Side-chain changes in a minibinder against a HIRAN domain-containing protein

The starting design is a helical minibinder of 88 residues, modelled with its first and third helices lying against a HIRAN domain-containing protein from Alkalibacterium. Every structure and binding outcome described here is computed, and none comes from measurement.

Target sequence: MGIFDFFKGKDKERPQNQTEETSNSEQASIQYETKLTAHELKAGQDTIDQVVQTMVEEDPFKQYYKGKSLEDMTPLTSRLYKYEAITTVNVDFDSQEKNRILVVVEGTPLGYVPEEKANAIQEHQKKYLLTAFVYVTGGPYIEYNKEQEKAVEDSSPLGLDIFVQFT

Starting design: MEELKRNLKKFFKKFKRRMEKLFEKYDVDLEEELRELVRIYEEVKNRDYKSKEELFRAMYELAYHMGTFYEMVAAEAKIKIAERAANQ

A model of the two together, with the target as the first chain:
Amino acid sequence: MGIFDFFKGKDKERPQNQTEETSNSEQASIQYETKLTAHELKAGQDTIDQVVQTMVEEDPFKQYYKGKSLEDMTPLTSRLYKYEAITTVNVDFDSQEKNRILVVVEGTPLGYVPEEKANAIQEHQKKYLLTAFVYVTGGPYIEYNKEQEKAVEDSSPLGLDIFVQFT
Amino acid sequence: MEELKRNLKKFFKKFKRRMEKLFEKYDVDLEEELRELVRIYEEVKNRDYKSKEELFRAMYELAYHMGTFYEMVAAEAKIKIAERAANQ
Repeated sequence: MGIFDFFKGKDKERPQNQTEETSNSEQASIQYETKLTAHELKAGQDTIDQVVQTMVEEDPFKQYYKGKSLEDMTPLTSRLYKYEAITTVNVDFDSQEKNRILVVVEGTPLGYVPEEKANAIQEHQKKYLLTAFVYVTGGPYIEYNKEQEKAVEDSSPLGLDIFVQFT
Repeated sequence: MEELKRNLKKFFKKFKRRMEKLFEKYDVDLEEELRELVRIYEEVKNRDYKSKEELFRAMYELAYHMGTFYEMVAAEAKIKIAERAANQ
């Protein structure tokens, strides 16, 4: 998976009839990958909320709820977060010392990568190209409540998932 | 529609800036290809749209071209990274 997945706006909910020739090169090129979370970086909730607000405001597609609404919810529908299609590639890994990497998303520092993962990232940067992208987690959501027999709205704390890939 | 176009402009400019950083960091020369991508962006920005759906389709087309461009930049950057590793 590369930077291009969020540009295409694709997920599994849309059936695709595709010719099978380009996916091989994407899969074959990933040498190492890992995931970081804003909480793992020790980012405060206010900082996470600010970054998410920026990402939401500046996302050009704004596919809230993946384009669905309360009327689309059935007892078979999984919980659907408002921002789960909101993403950015504006993430930097600021490395001044061995095993010490500051993660910056949309210009806002989130915190330092845990030492073991920082070492892995810095070692792979010596041979491979780092690509990263960020998704919003948590936040406002809708889900079908079987007891009330209707779709309901609620929320959970916002978060950020940062995917790091080396190719 | 004007809000979507403003957000598209910000998105494209951020992407262009990130590509230019990669050009500088890895001594990549894809300026002609970047000019073509800018031309595609300008055409999408300036097109008359009859609906939001039509605009979204054009925005997805632009994102595909941006992705293809990134793949070219990444390929060149990987060559430079390998050269630097070999010269240690």

On helix 1 of the binder, Phe11 and Phe15 meet target Phe7, Lys14 pairs with target Glu58 and Glu106, and Arg18 bonds to the target stretch from Val89 to Asp92. Helix 3 runs from the target loop bearing Pro60 and Phe61, past the aromatic N-terminal helix, to the strand bearing Leu129.

With A74V, the first design likely ranks far below the starting one. Binder Ala74 only grazes target Leu129, whereas valine presses against it, and binder Tyr70 loses its hydrogen bond to target Thr131. The added contact may shift helix 3, although that hardly explains so large a drop.

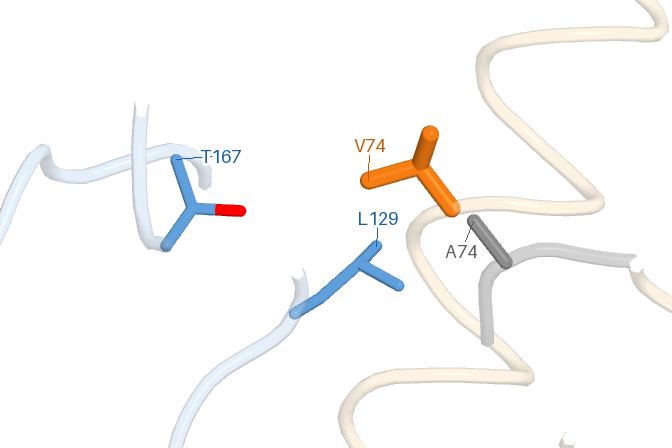
A74V beside target Leu129 and Thr167, with the old side chain in gray, the new one in orange and target residues in blue. The close-ups each come from a single predicted structure, whose polar contacts are dashed; some don't hold up in repeat predictions, and the text doesn't count them.

The combination F56I+M59W+E71I is predicted to destabilize binding. Binder Phe56 and Met59 both cover target Phe61, with Met59 also reaching target Pro60, and neither replacement keeps a lasting contact. Binder Ile71 still meets target Phe4, so uncovering the hydrophobic loop is the more plausible cause.

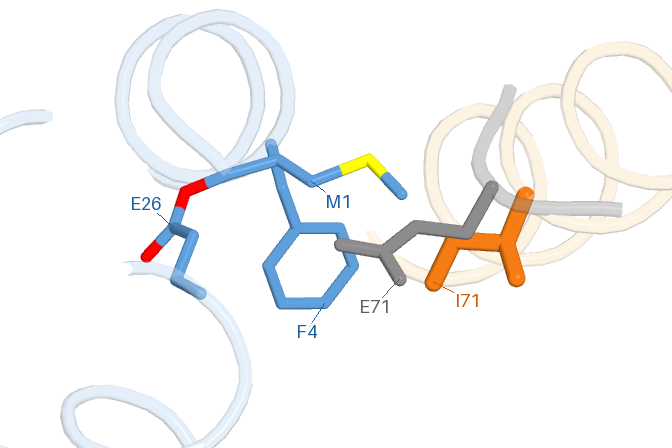
E71I with target Met1, Phe4 and Glu26.

According to the prediction, R57E makes the binder no better or worse at holding the target. Neither side chain at this helix 3 position engages the target steadily, which probably explains why reversing the charge is tolerated. The starting design is retained.

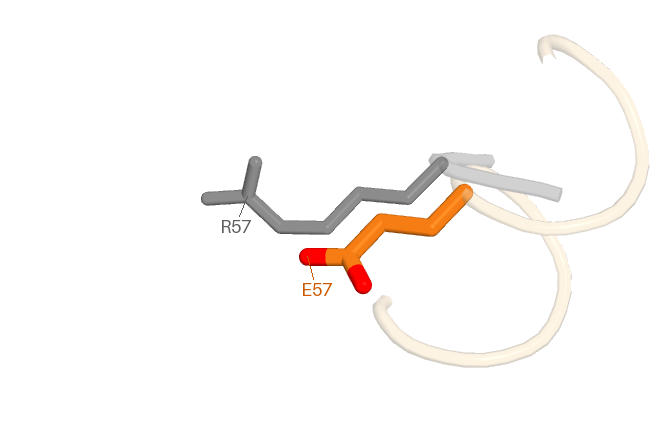
R57E, with no target residue near enough to draw.

With Y60R+G67A+Y70R, the binder likely ranks below the starting design. Binder Ala67 gains a firmer contact with target Phe7, but the arginines scarcely reach the target. Binder Tyr60 lies against target Phe61, while binder Tyr70 covers target Ile3 and Phe4 and bonds to target Thr131. Flexible, charged side chains seem poor substitutes for rings on these largely nonpolar surfaces.

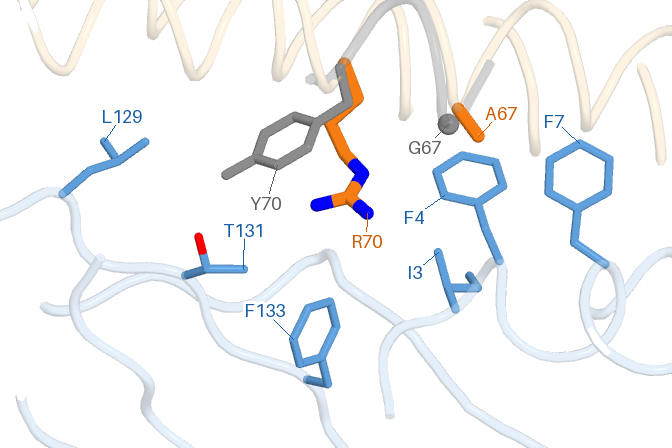
Y70R and G67A with target Ile3, Phe4, Phe7 and Thr131.

For A85L, the computed verdict is neutral for binding. The alanine brushes target Lys126, and leucine settles against target Lys127 while binder Ile81 loses target Tyr128. One contact appears to be traded for another, and the change is not kept.

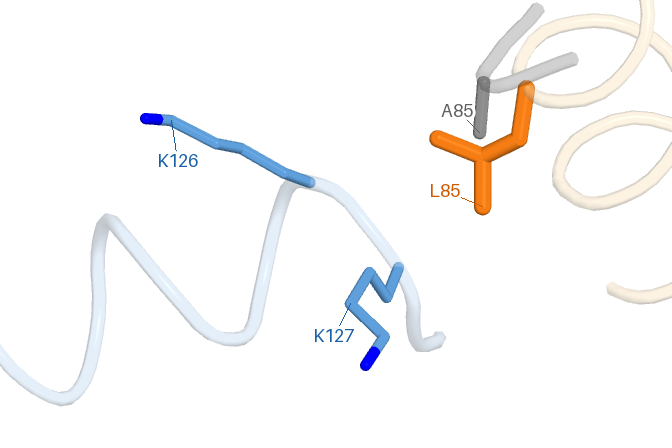
A85L beside target Lys126 and Lys127.

The prediction is that K14H+R18Y+Y70L makes the binder far worse at holding the target. Binder His14 bonds to target Asn90 in place of the salt bridges to target Glu58 and Glu106. Binder Tyr18 gives up the arginine's salt bridge to target Asp92 and its hydrogen bonds to target Asn90 and the flanking backbone. Binder Leu70 stays on the N-terminal helix but cannot bond to target Thr131. These polar losses probably outweigh new contacts around target Glu58.

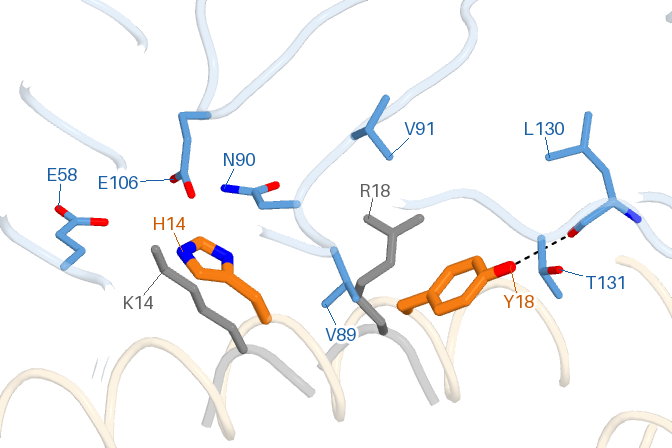
R18Y and K14H with target Glu58, Asn90, Glu106 and Thr131.

With R18S+M59Y+M66V, the design likely ranks far below the starting one. Serine appears too short to reach the partners of binder Arg18, and binder Tyr59 leaves target Pro60 and Phe61, as tryptophan does. Binder Val66 still meets target Phe7, though binder Phe15 no longer does. Polar and nonpolar contacts go together here, so no single change can be blamed.

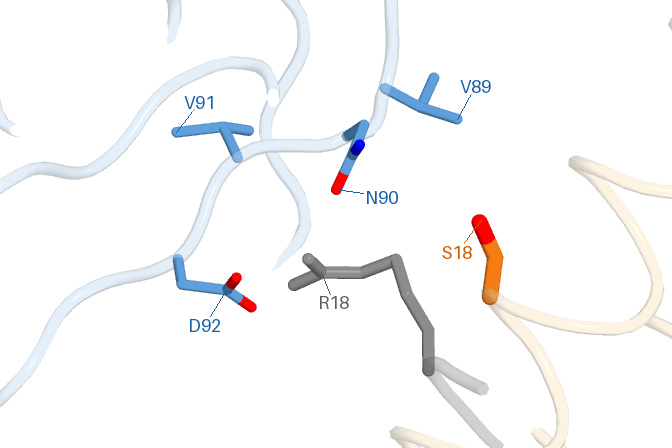
R18S with target Val89, Asn90, Val91 and Asp92.

The change A63L is computed to be neutral for binding. Where alanine only skims target Phe7, leucine reaches both it and target Phe61, but binder Phe11 loses its own contact with target Phe7. The side chains may compete for the same surface, and the starting design again stays.

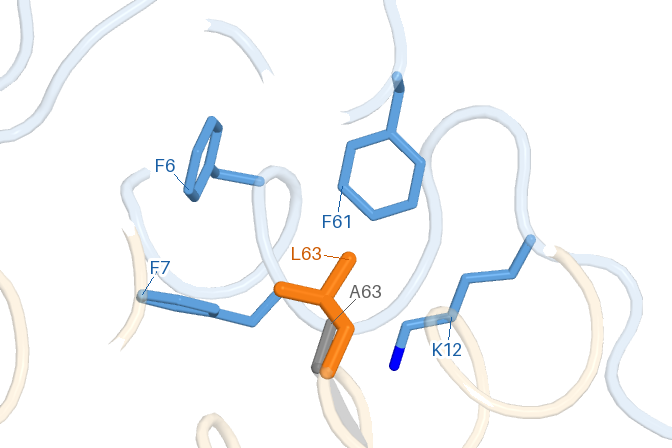
A63L with target Phe6, Phe7 and Phe61.

According to the prediction, N7A makes the binder better at holding the target. Binder Asn7 touches target Pro60, whereas alanine rests on both Pro60 and Glu58 of the target. Binder Leu4 and Leu8 now reach that proline and binder Lys10 forms a salt bridge with that glutamate, although binder Phe56 leaves target Phe61. A smaller side chain seems to let helix 1 approach the loop more closely. This becomes the best design so far, and N7A is carried forward.

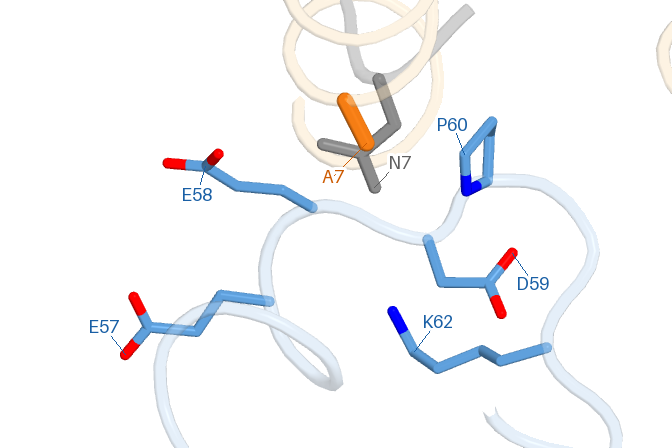
N7A beside target Glu57, Glu58, Asp59, Pro60 and Lys62.

With A7N+Y64E+G67A, the binder likely ranks below the best design so far. Asparagine returns, and the contacts just gained by binder Leu4, Leu8 and Lys10 disappear, supporting the idea of a close approach. Binder Glu64 also loses the tyrosine's contacts with target Lys8 and Asp11. Binder Ala67 meets target Phe7, evidently without compensating.

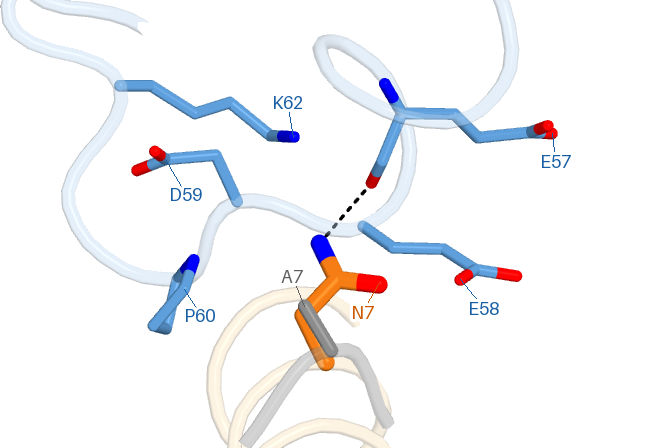
A7N with target Glu58, Pro60 and their neighbours.

The combination K14H+M66F+K78H is predicted to be strongly destabilizing for binding. Beforehand, binder Lys14 pairs with target Glu58 and Glu106, binder Met66 covers target Phe7, and binder Lys78 lies along target Leu129 and bonds to target Thr167. The altered binder cannot be placed reliably on the target, so there are no new contacts to explain the result.

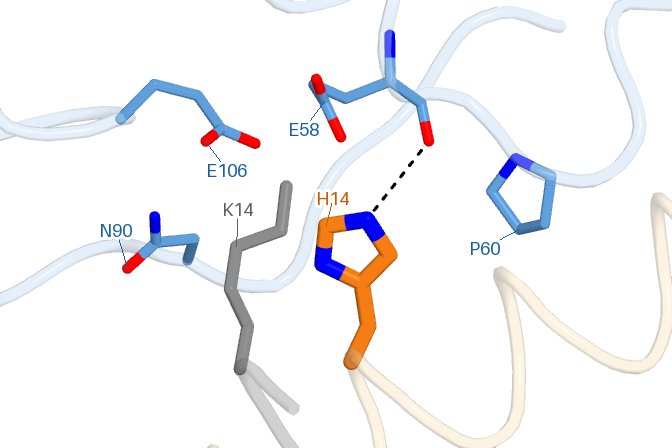
K14H with target Glu58, Pro60, Asn90 and Glu106.

As modelled, K10Y+R57G+E71F makes the binder far worse at holding the target. Binder Tyr10 still touches target Glu58 but cannot form the salt bridge, and binder Phe71 abandons target Phe4 for a glancing contact with target Ala28. Binder position 57 remains out of steady contact, though glycine could loosen its helix. Any of these may contribute.

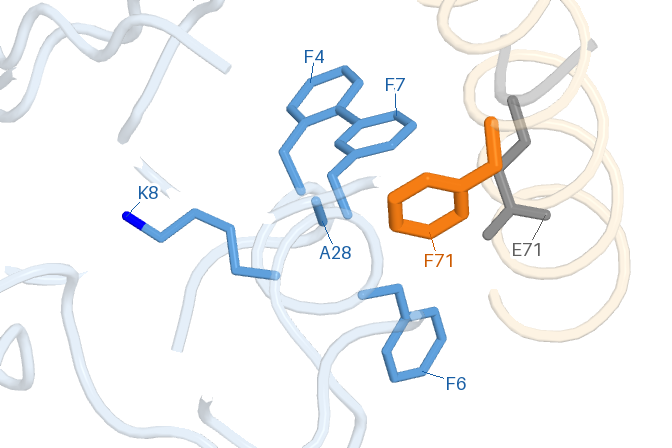
E71F with target Phe4, Phe7, Lys8 and Ala28.

With F11W+R18Q+A74T, the binder likely ranks above the best design so far. Binder Trp11 keeps the phenylalanine's contacts with target Phe7, Pro60 and Phe61, and its larger ring extends to target Ile3. Binder Gln18 gives up much of the arginine's network but touches target Val89 and hydrogen bonds to target Asp92, while binder Arg17 takes up target Asn90. Binder Thr74 rests on target Leu129, as the poorly ranked valine does, so that contact alone cannot explain either outcome. No change is tested in isolation, and all three are carried forward with N7A.

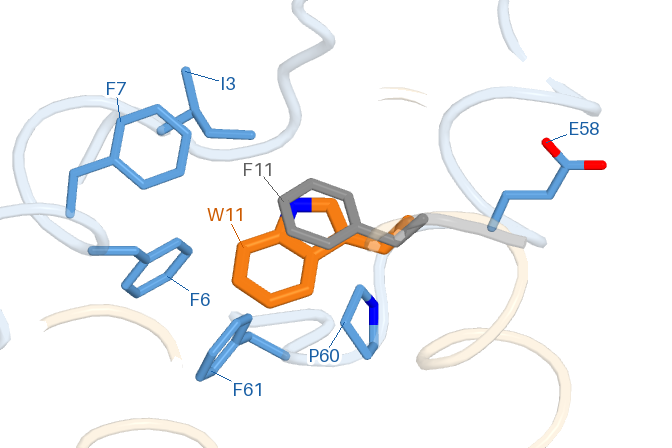
F11W with target Ile3, Phe7, Pro60 and Phe61.

For K21W, the computed verdict is strongly destabilizing for binding. Binder Lys21 forms a salt bridge with target Asp92, whereas tryptophan finds no stable partner. The hydrogen bonds from binder Arg17 and Gln18 to target Asn90 and Asp92 also vanish, suggesting that the lysine anchors this polar patch.

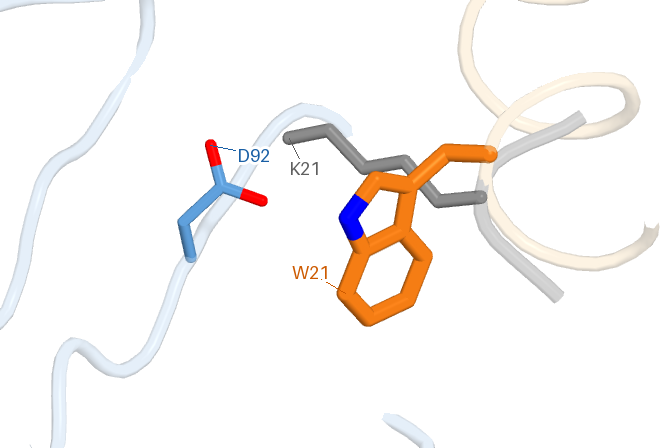
K21W beside target Asp92.

According to the prediction, K21H makes the binder far worse at holding the target than the best design so far. Histidine, shorter and mostly uncharged, also loses target Asp92. Binder Gln18 gains a bond to target Asn90, but binder Phe15 and Met66 leave target Phe7. The lost salt bridge is common to both replacements and is the likeliest cause.

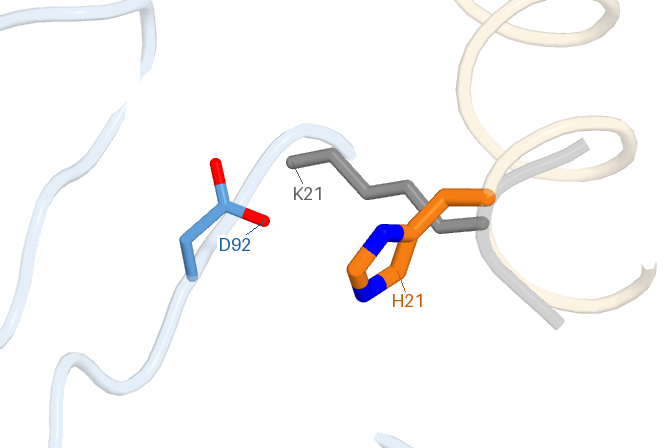
K21H beside target Asp92.

With Y60F, the binder likely ranks alongside the best design so far. The ring keeps target Phe61 and loses target Phe6, which binder Trp11 picks up. The hydroxyl appears dispensable, but the change is not kept.

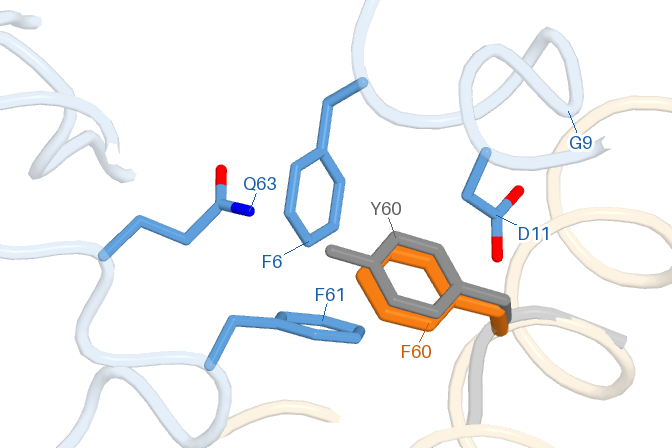
Y60F with target Phe6, Phe61 and Gln63.

The best design overall carries N7A+F11W+R18Q+A74T. It is predicted to bind better than the starting design, with a confidently modelled interface.

Final design: MEELKRALKKWFKKFKRQMEKLFEKYDVDLEEELRELVRIYEEVKNRDYKSKEELFRAMYELAYHMGTFYEMVTAEAKIKIAERAANQ

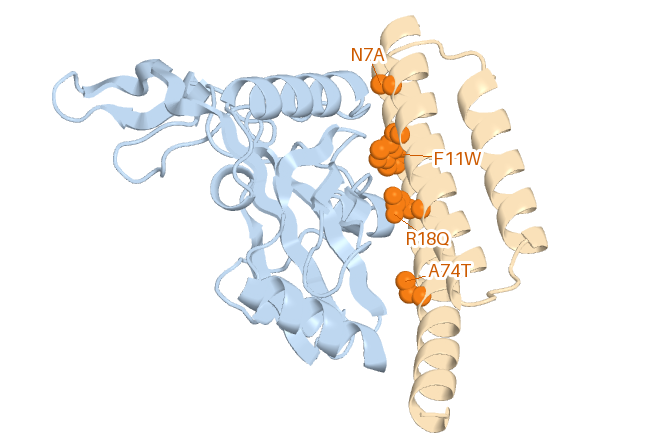
The final complex, with the target in pale blue, the binder in pale orange and side chains that differ from the start as orange spheres.

The predictions favor a binder that covers target Phe7, Pro60 and Phe61 with well-fitted nonpolar side chains. In the final binder these include Trp11, Phe15, Met59, Met66 and a ring at position 60, with a small alanine at position 7, the only improvement isolated as a single change. Binder Tyr70 covers target Phe4, and binder Tyr26, Thr74, Ala77, Lys78 and Ile81 surround target Leu129. Positive charge is favored opposite the target's acidic residues, most clearly at binder Lys21, facing target Asp92, and probably at binder Lys14, facing target Glu58 and Glu106. Binder position 18 appears to suit a long hydrogen-bond donor such as arginine or glutamine.

The predictions disfavor tryptophan or histidine at binder position 21 and valine at 74. Less certainly, since the changes come in groups, they disfavor aromatic rings at binder position 59, histidine at 14 and arginines at 60 and 70. Extra bulk that merely displaces a neighbour's contact, as at binder positions 63 and 85, brings no expected gain.